Design review of a minibinder against a Jiangella alkaliphila DUF7848 protein

The starting design is a 93-residue minibinder that finds no well-defined way to sit on its target, a DUF7848 domain-containing protein from Jiangella alkaliphila. All structures and effects described here are computed predictions of the interface, not measurements.

Target sequence: MPTSGNPTSVERRILGATMPTDQPAAPPAPAPRYRARCPACRWTGRAFATYGTAEDAARDHARDKHHTTFVLDQYDMRVVGSTIHPFEAY

Starting design: MKYLLLELASGETIKLKVKDDAYMLFVENPNGNAVLLVWDSKGKILYNILFNADGDLYAIEKYDEDDDDEDDIKAEYIYYGKAKVVSARIIEE

Structure prediction before any mutation:
Amino acid sequence: MPTSGNPTSVERRILGATMPTDQPAAPPAPAPRYRARCPACRWTGRAFATYGTAEDAARDHARDKHHTTFVLDQYDMRVVGSTIHPFEAY
Amino acid sequence: MKYLLLELASGETIKLKVKDDAYMLFVENPNGNAVLLVWDSKGKILYNILFNADGDLYAIEKYDEDDDDEDDIKAEYIYYGKAKVVSARIIEE
């Protein structure tokens, strides 16, 4: 499941106006977007279309700051297997 | 022209230009953070509207549709702060 927190009653509350279409077929998915994340210093990196580029940014941060990092997808969910500990950053 | 209008508890409003073909999805992460993701019919992300675990809007990122680097997706923060959103709706002008 690529998404968590699929919208329910909360989505209707926050949007005020829901998605512009009804639900005949699934709407087009947003294009992949990846960014490095470091919770220790609350840092989020620049957005990249390619997972590997975001992973490189996460690795650089883990090396430079000695923090554990990971990669977020376009839904701001952690990509499985993306966690980088400082001892792995080289 | 369509806009996403966010009304804040402070009385402030934030008006975000959206295309007629825009889609929106609110995603809550297991850690309590959330994003209101806005994208177009080609899948291009237009905005991330970011909420922390306390439910506060803390940032809005606007993505640049025109300057398409091969990999680098340009975005700028058009809101930084802490606010409760009391209303979010599409308006047309």

Each candidate edits the current lead, initially the starting design, and is compared with it.

The first candidate makes L37→A in the binder's fourth strand, which is expected to hurt. Alanine removes most of a hydrophobic side chain, but neither version docks convincingly, so contacts cannot explain the loss. The starting design stays.

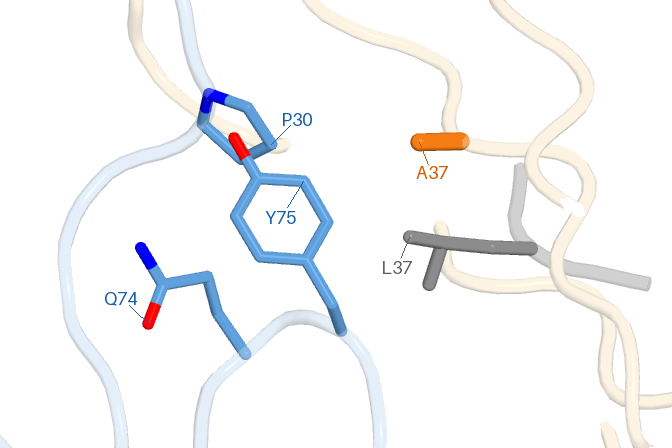
L37→A near target P30, Q74 and Y75, with the old side chain gray, the new one orange and target residues blue. Throughout, dashed lines are the polar contacts of just the one model drawn; the description keeps to bonds found in a majority of the models.

R89→L, in the eighth strand, is expected to make little difference. Trading a positive charge for a hydrophobic group leaves the binder's placement just as uncertain, and the edit is dropped.

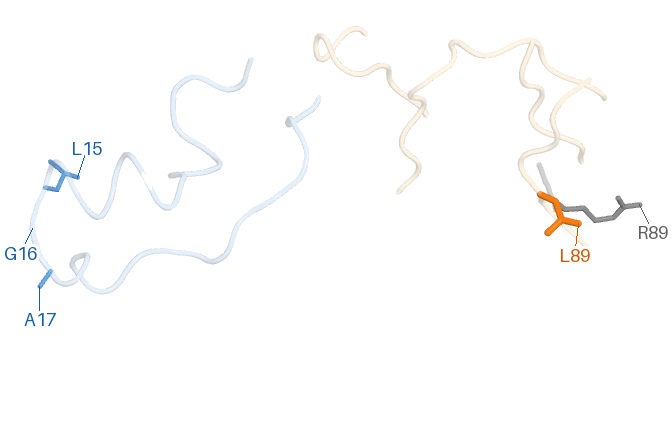
R89→L near target L15, G16 and A17.

Two loop edits, D21→E and D72→E, are together expected to help greatly. The binder now has a defined pose. Its E72 lies against target R46 and F48 and forms a salt bridge with R46, while E21 makes no lasting contact. Glutamate keeps aspartate's charge and adds one carbon, which may provide the reach for that bridge, though neither edit is tested alone. This candidate becomes the current lead.

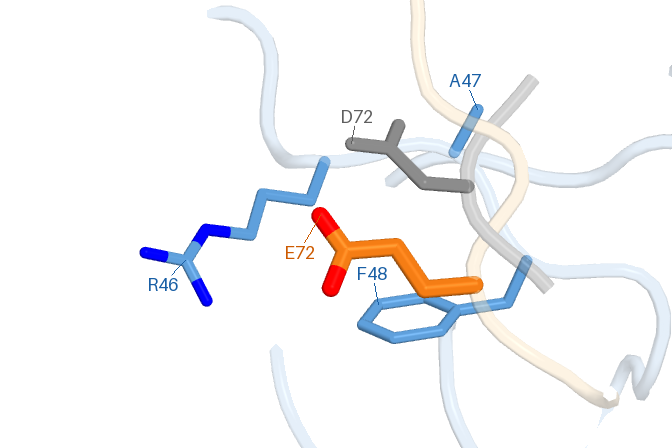
D72→E with target R46, A47 and F48.

Shortening a binder loop residue with I45→V is expected to hurt badly. I45 rests against target R33, and with valine the pose is no longer reliable. Arginine has a hydrocarbon stem beneath its charged tip, and isoleucine's extra carbon may be needed to pack against it. I45 stays.

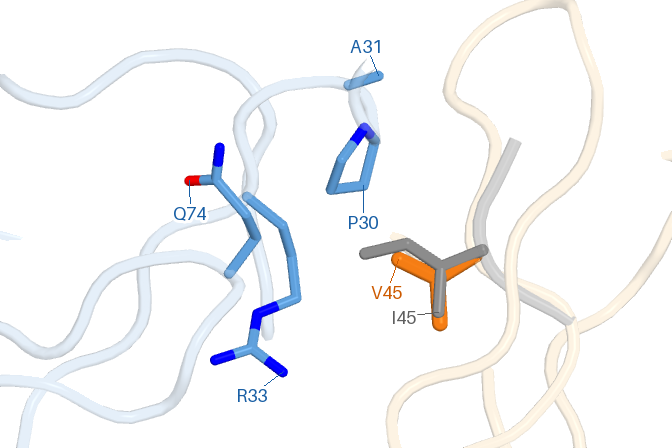
I45→V laid onto the earlier pose, with target P30, A31 and R33.

A large setback is expected from I73→D, also in a loop. The binder's I73 nestles among target R33, A47, F48 and A49, and its backbone hydrogen-bonds to that of A47. With aspartate, the binder has no dependable placement, probably because a short, charged group is costly to bury among these largely nonpolar surfaces. The current lead stands.

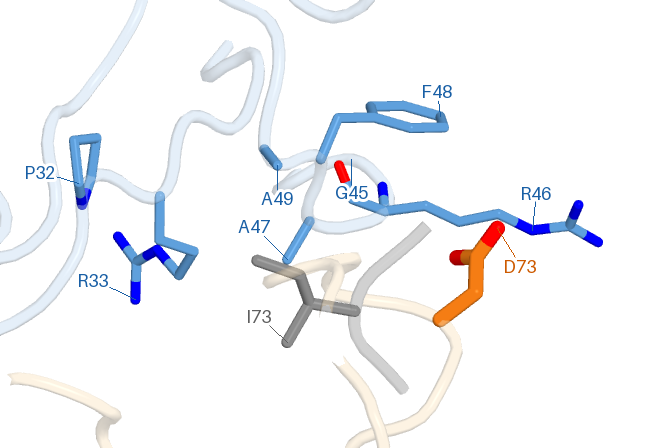
I73→D laid onto the earlier pose, with target R33, A47, F48 and A49.

L50→Y, in the fifth strand, is expected to help. Leucine only grazes target D76, and tyrosine grazes both D76 and R35. The pose also shifts, bringing binder E28 against target T8 and binder F51 against target I14. The benefit may owe more to this repositioning than to the larger ring's own light contacts. Y50 joins the current lead.

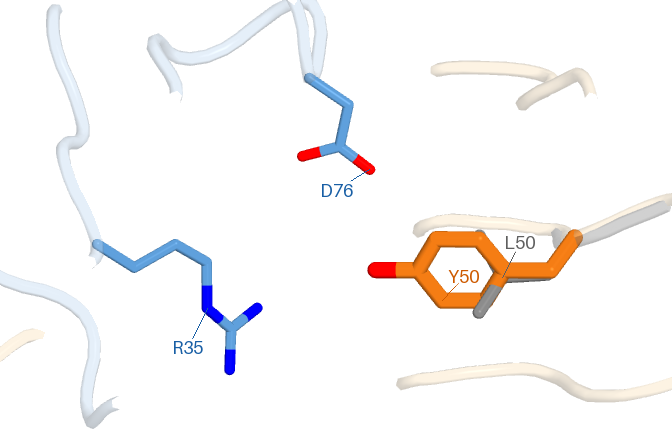
L50→Y with target R35 and D76, the old binder laid onto the new pose.

Combining L25→F in the third strand with the loop edit I73→V is expected to hurt severely. L25 meets target P2 and Y75, whereas phenylalanine keeps only Y75, and binder E28 leaves target T8. V73 retains all of isoleucine's partners and the backbone hydrogen bond. A rigid ring at 25 or looser packing at 73 could be responsible, and both edits are discarded.

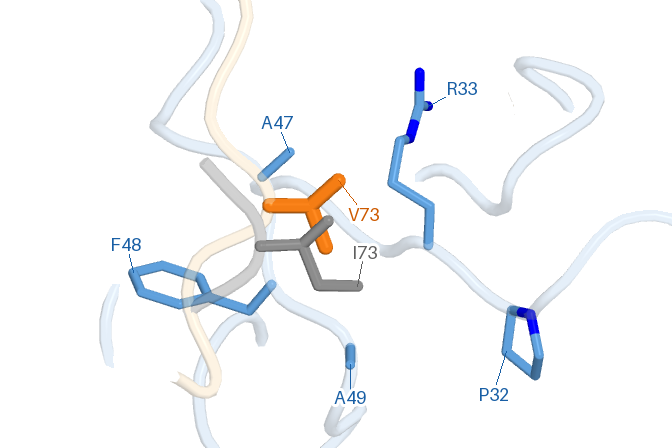
I73→V with target R33, A47, F48 and A49.

I73→M is expected to be roughly neutral. Methionine packs among the same target residues and preserves the backbone bond to target A47, suggesting that another sizeable hydrophobic side chain can serve here. Binder E28 and F51 lose their contacts with target T8 and I14 at no evident net cost. The current lead keeps isoleucine.

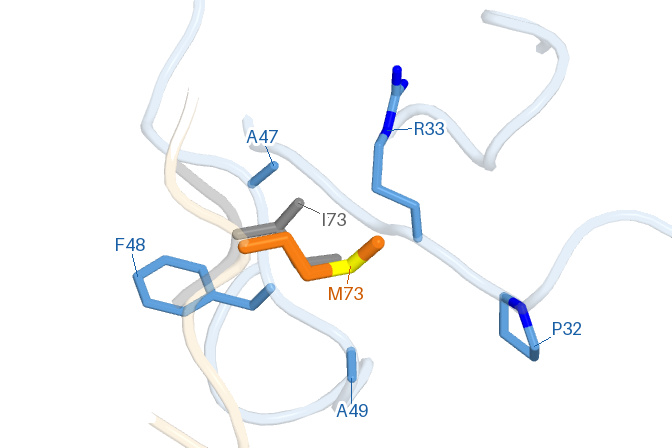
I73→M with target R33, A47, F48 and A49.

In the third strand, N29→K is expected to help. Asparagine merely brushes target D76 and M77. The longer, positively charged lysine forms a salt bridge with D76 and a hydrogen bond to its backbone. The pose shifts and binder E28 leaves target T8, but the new charge pairing appears to outweigh that. K29 is carried into the current lead.

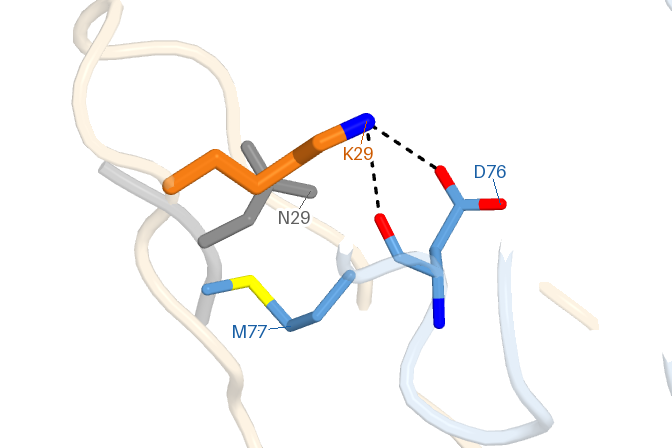
N29→K with target D76 and M77.

Trimming the fourth strand with V35→A is expected to hurt. Valine lightly touches target Y75 and D76, while alanine holds no contact. Binder K29 also loses its hydrogen bond to target D76, and binder P30 comes away from target M77, although binder M24 gains target I14. Valine may therefore help seat its neighbors, and it stays.

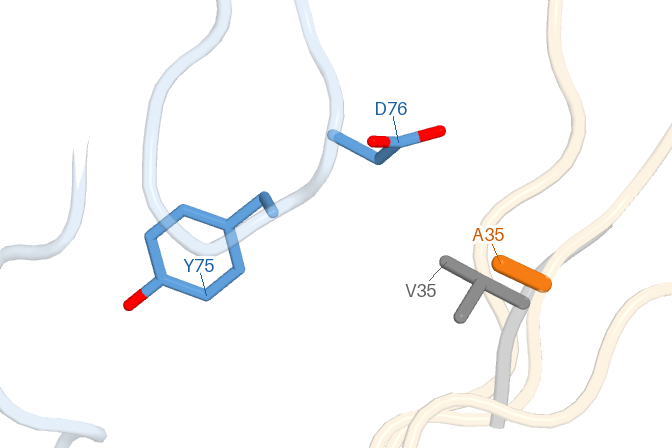
V35→A with target Y75 and D76.

I73→D returns, now on a design containing Y50 and K29, and is expected to hurt heavily. Isoleucine's packing against target R33 and A47 through A49 again gives way to an uncertain pose. The gains elsewhere apparently cannot compensate for a charge here, so the edit is rejected.

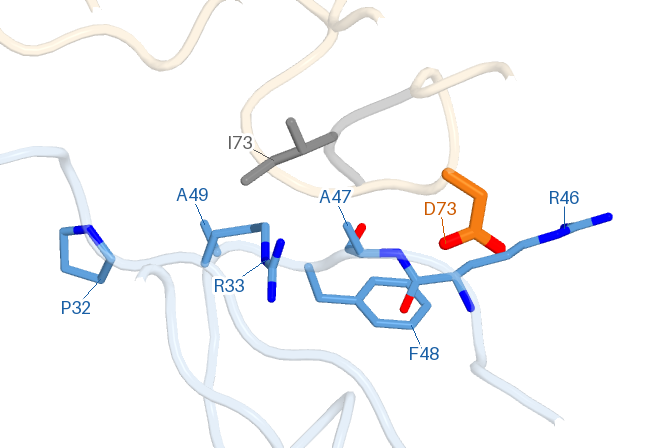
I73→D laid onto the earlier pose, with target R33, A47, F48 and A49.

Little change is expected from the loop edit V85→I. Valine just reaches target V10, and isoleucine, though larger, makes no persistent contact. That light touch seems dispensable, and the current lead is unchanged.

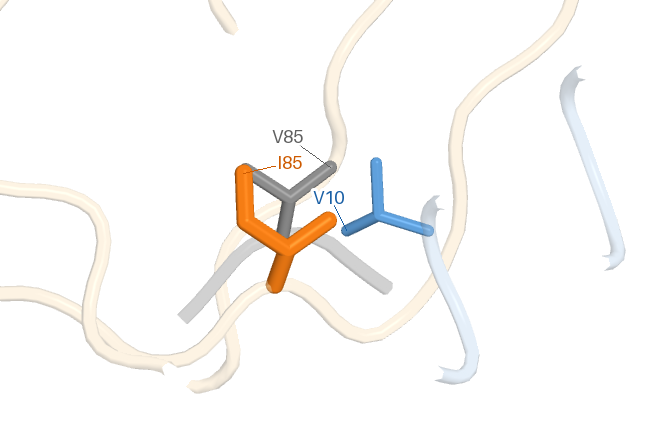
V85→I with target V10.

A88→E, in the eighth strand, is expected to hurt. Alanine sits against I14 on a target helix. Glutamate gives up that contact without finding another, and binder P30 loses target M77. A charged group is probably a poor match for this hydrophobic spot, so A88 stays.

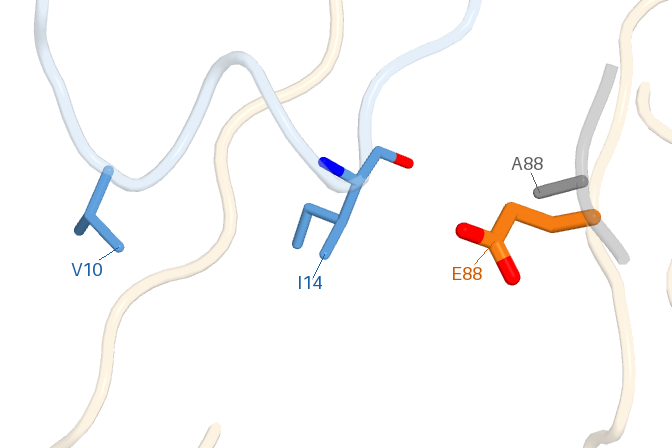
A88→E with target V10 and I14.

The pair L37→K and V85→D is expected to do serious harm. In the current lead, the strand residue L37 packs against target P30 and Y75, and the loop residue V85 skims target V10. With both charged, no clear pose remains. Disrupting leucine's fuller packing is a plausible cause, but the two effects cannot be separated. Neither edit is kept.

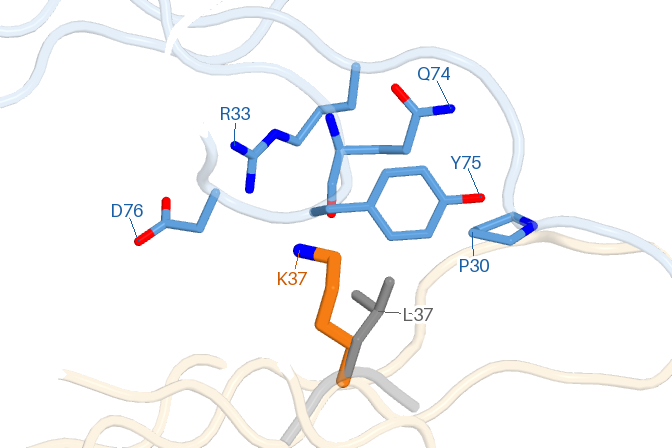
L37→K laid onto the earlier pose, with target P30, Q74 and Y75.

Making I45→E and I73→T together is expected to hurt greatly. Both loop isoleucines lie against target R33, with I73 also covering target A47 through A49, and the polar pair leaves the binder without a settled position. Glutamate could in principle pair with arginine, but the result suggests that this patch favors hydrophobic packing. Blame cannot be assigned to either edit alone, and both are dropped.

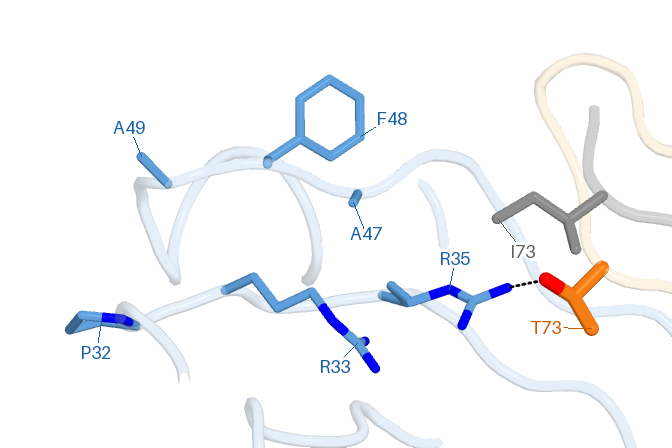
I73→T with target R33, A47, F48 and A49.

A22→T in a loop and N48→V in the fifth strand are expected to leave things much as they are. Threonine loses alanine's faint contact with target T18. Valine keeps asparagine's light touch on target R33 but not on R35, while binder V35 settles more firmly against target D76. These small shifts may be unimportant or may cancel, and the current lead holds.

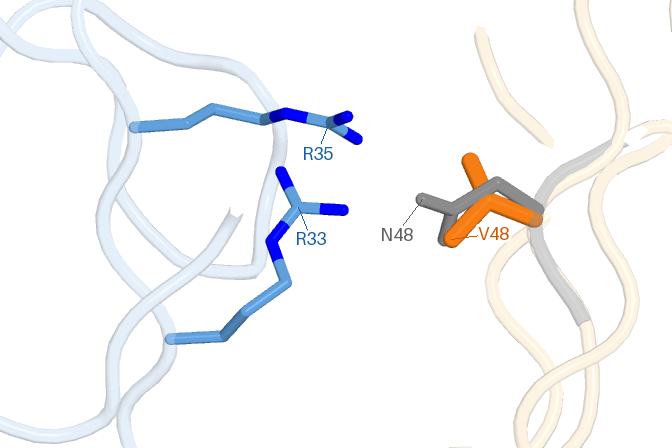
N48→V with target R33 and R35.

The loop edits G43→I and E70→M are expected to hurt considerably. G43 makes a backbone-to-backbone hydrogen bond with target A31, which isoleucine replaces with packing on target P30 and A31. M70 grazes target A49, where glutamate had no stable partner, and in a shifted pose binder W39 gains target P27 and P28. The added packing brings no net benefit, perhaps because glycine allows a close backbone approach that a branched side chain obstructs. That idea is not tested separately, and both edits are set aside.

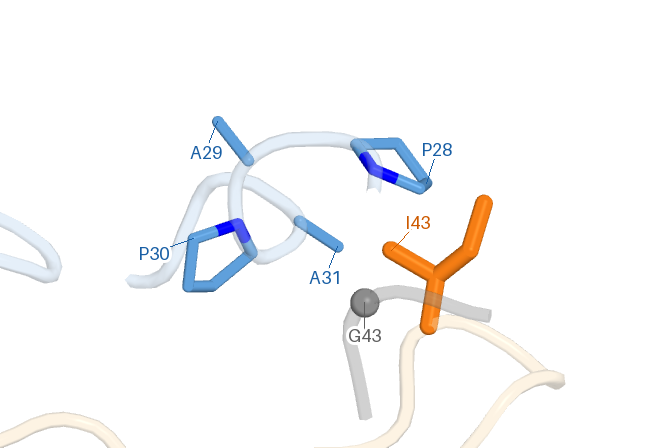
G43→I with target P28, A29, P30 and A31.

With V85→L, no real change is expected. Like isoleucine, leucine lets go of the marginal contact with target V10, so extra hydrophobic bulk seems to offer nothing in this loop. Valine stays.

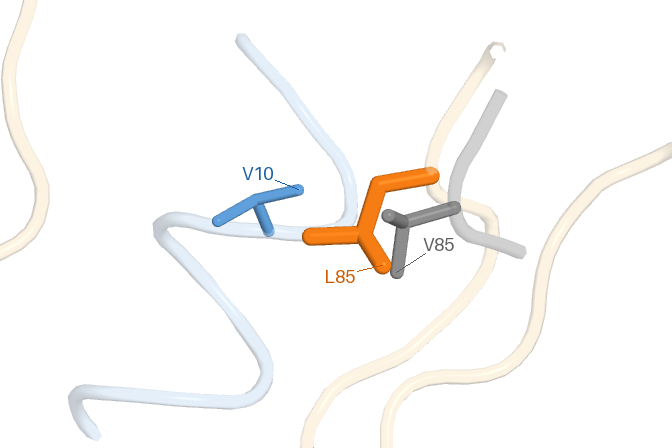
V85→L with target V10.

E28→H, in the third strand, is expected neither to help nor to hurt appreciably. Glutamate sits near the like charge of target E11, whereas histidine hydrogen-bonds to E11 and packs against it and target P7. Binder F51 and I90 gain target V10 and T18, respectively, and binder V85 gains a backbone hydrogen bond with target R13. The contacts look more favorable and do not explain the flat result. The current lead keeps E28.

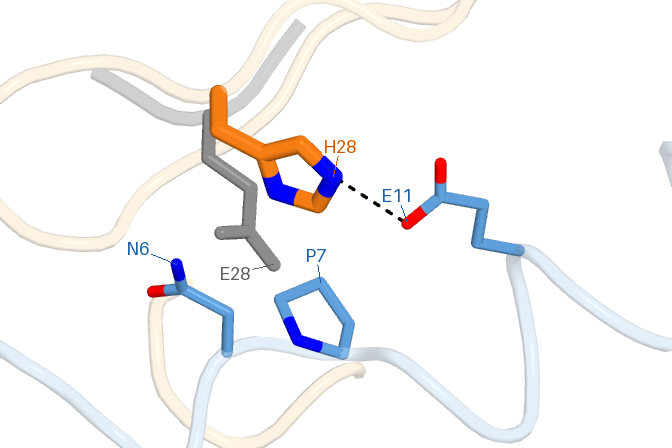
E28→H with target N6, P7 and E11.

The best design overall carries D21→E, D72→E, L50→Y and N29→K. It has a confidently modelled interface and is predicted to be far better than the start.

Final design: MKYLLLELASGETIKLKVKDEAYMLFVEKPNGNAVLLVWDSKGKILYNIYFNADGDLYAIEKYDEDDDDEDEIKAEYIYYGKAKVVSARIIEE

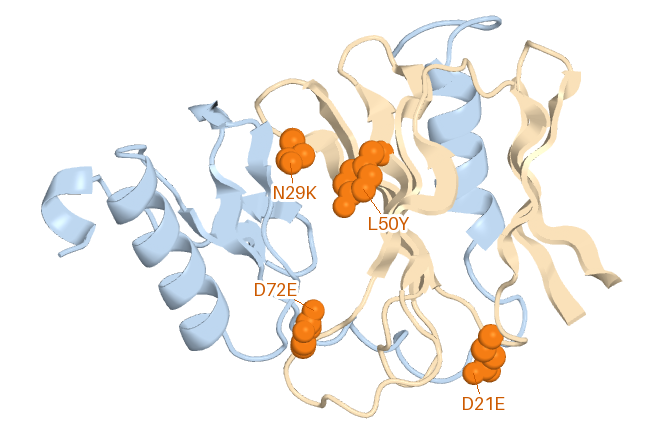
The whole complex, with the target pale blue, the binder pale orange and side chains that differ from the start as orange spheres.

The predictions favor a binder that grips the target's loops around R33 and R46 through T50. Binder position 73 needs a sizeable hydrophobic side chain, isoleucine or methionine, and position 45 favors isoleucine over valine. Backbone hydrogen bonds run from binder G43, D71 and I73 to target A31, A49 and A47, respectively. Complementary charges accompany them, with binder E72 facing target R46, binder K29 facing target D76, and binder E61, never varied, facing target R35.

Nonpolar contacts complete the modelled interface, with binder L25, V27 and L37 on target Y75, and binder L36 and a small A88 on target I14. Tyrosine is favored over leucine at binder position 50, despite little direct contact. The predictions argue against charge at binder positions 73 and 88, shortening V35, L37 or I45, and, less certainly, charge at 37 or 45 and bulk at G43. A larger hydrophobic residue at 85 or histidine at 28 offers no expected gain.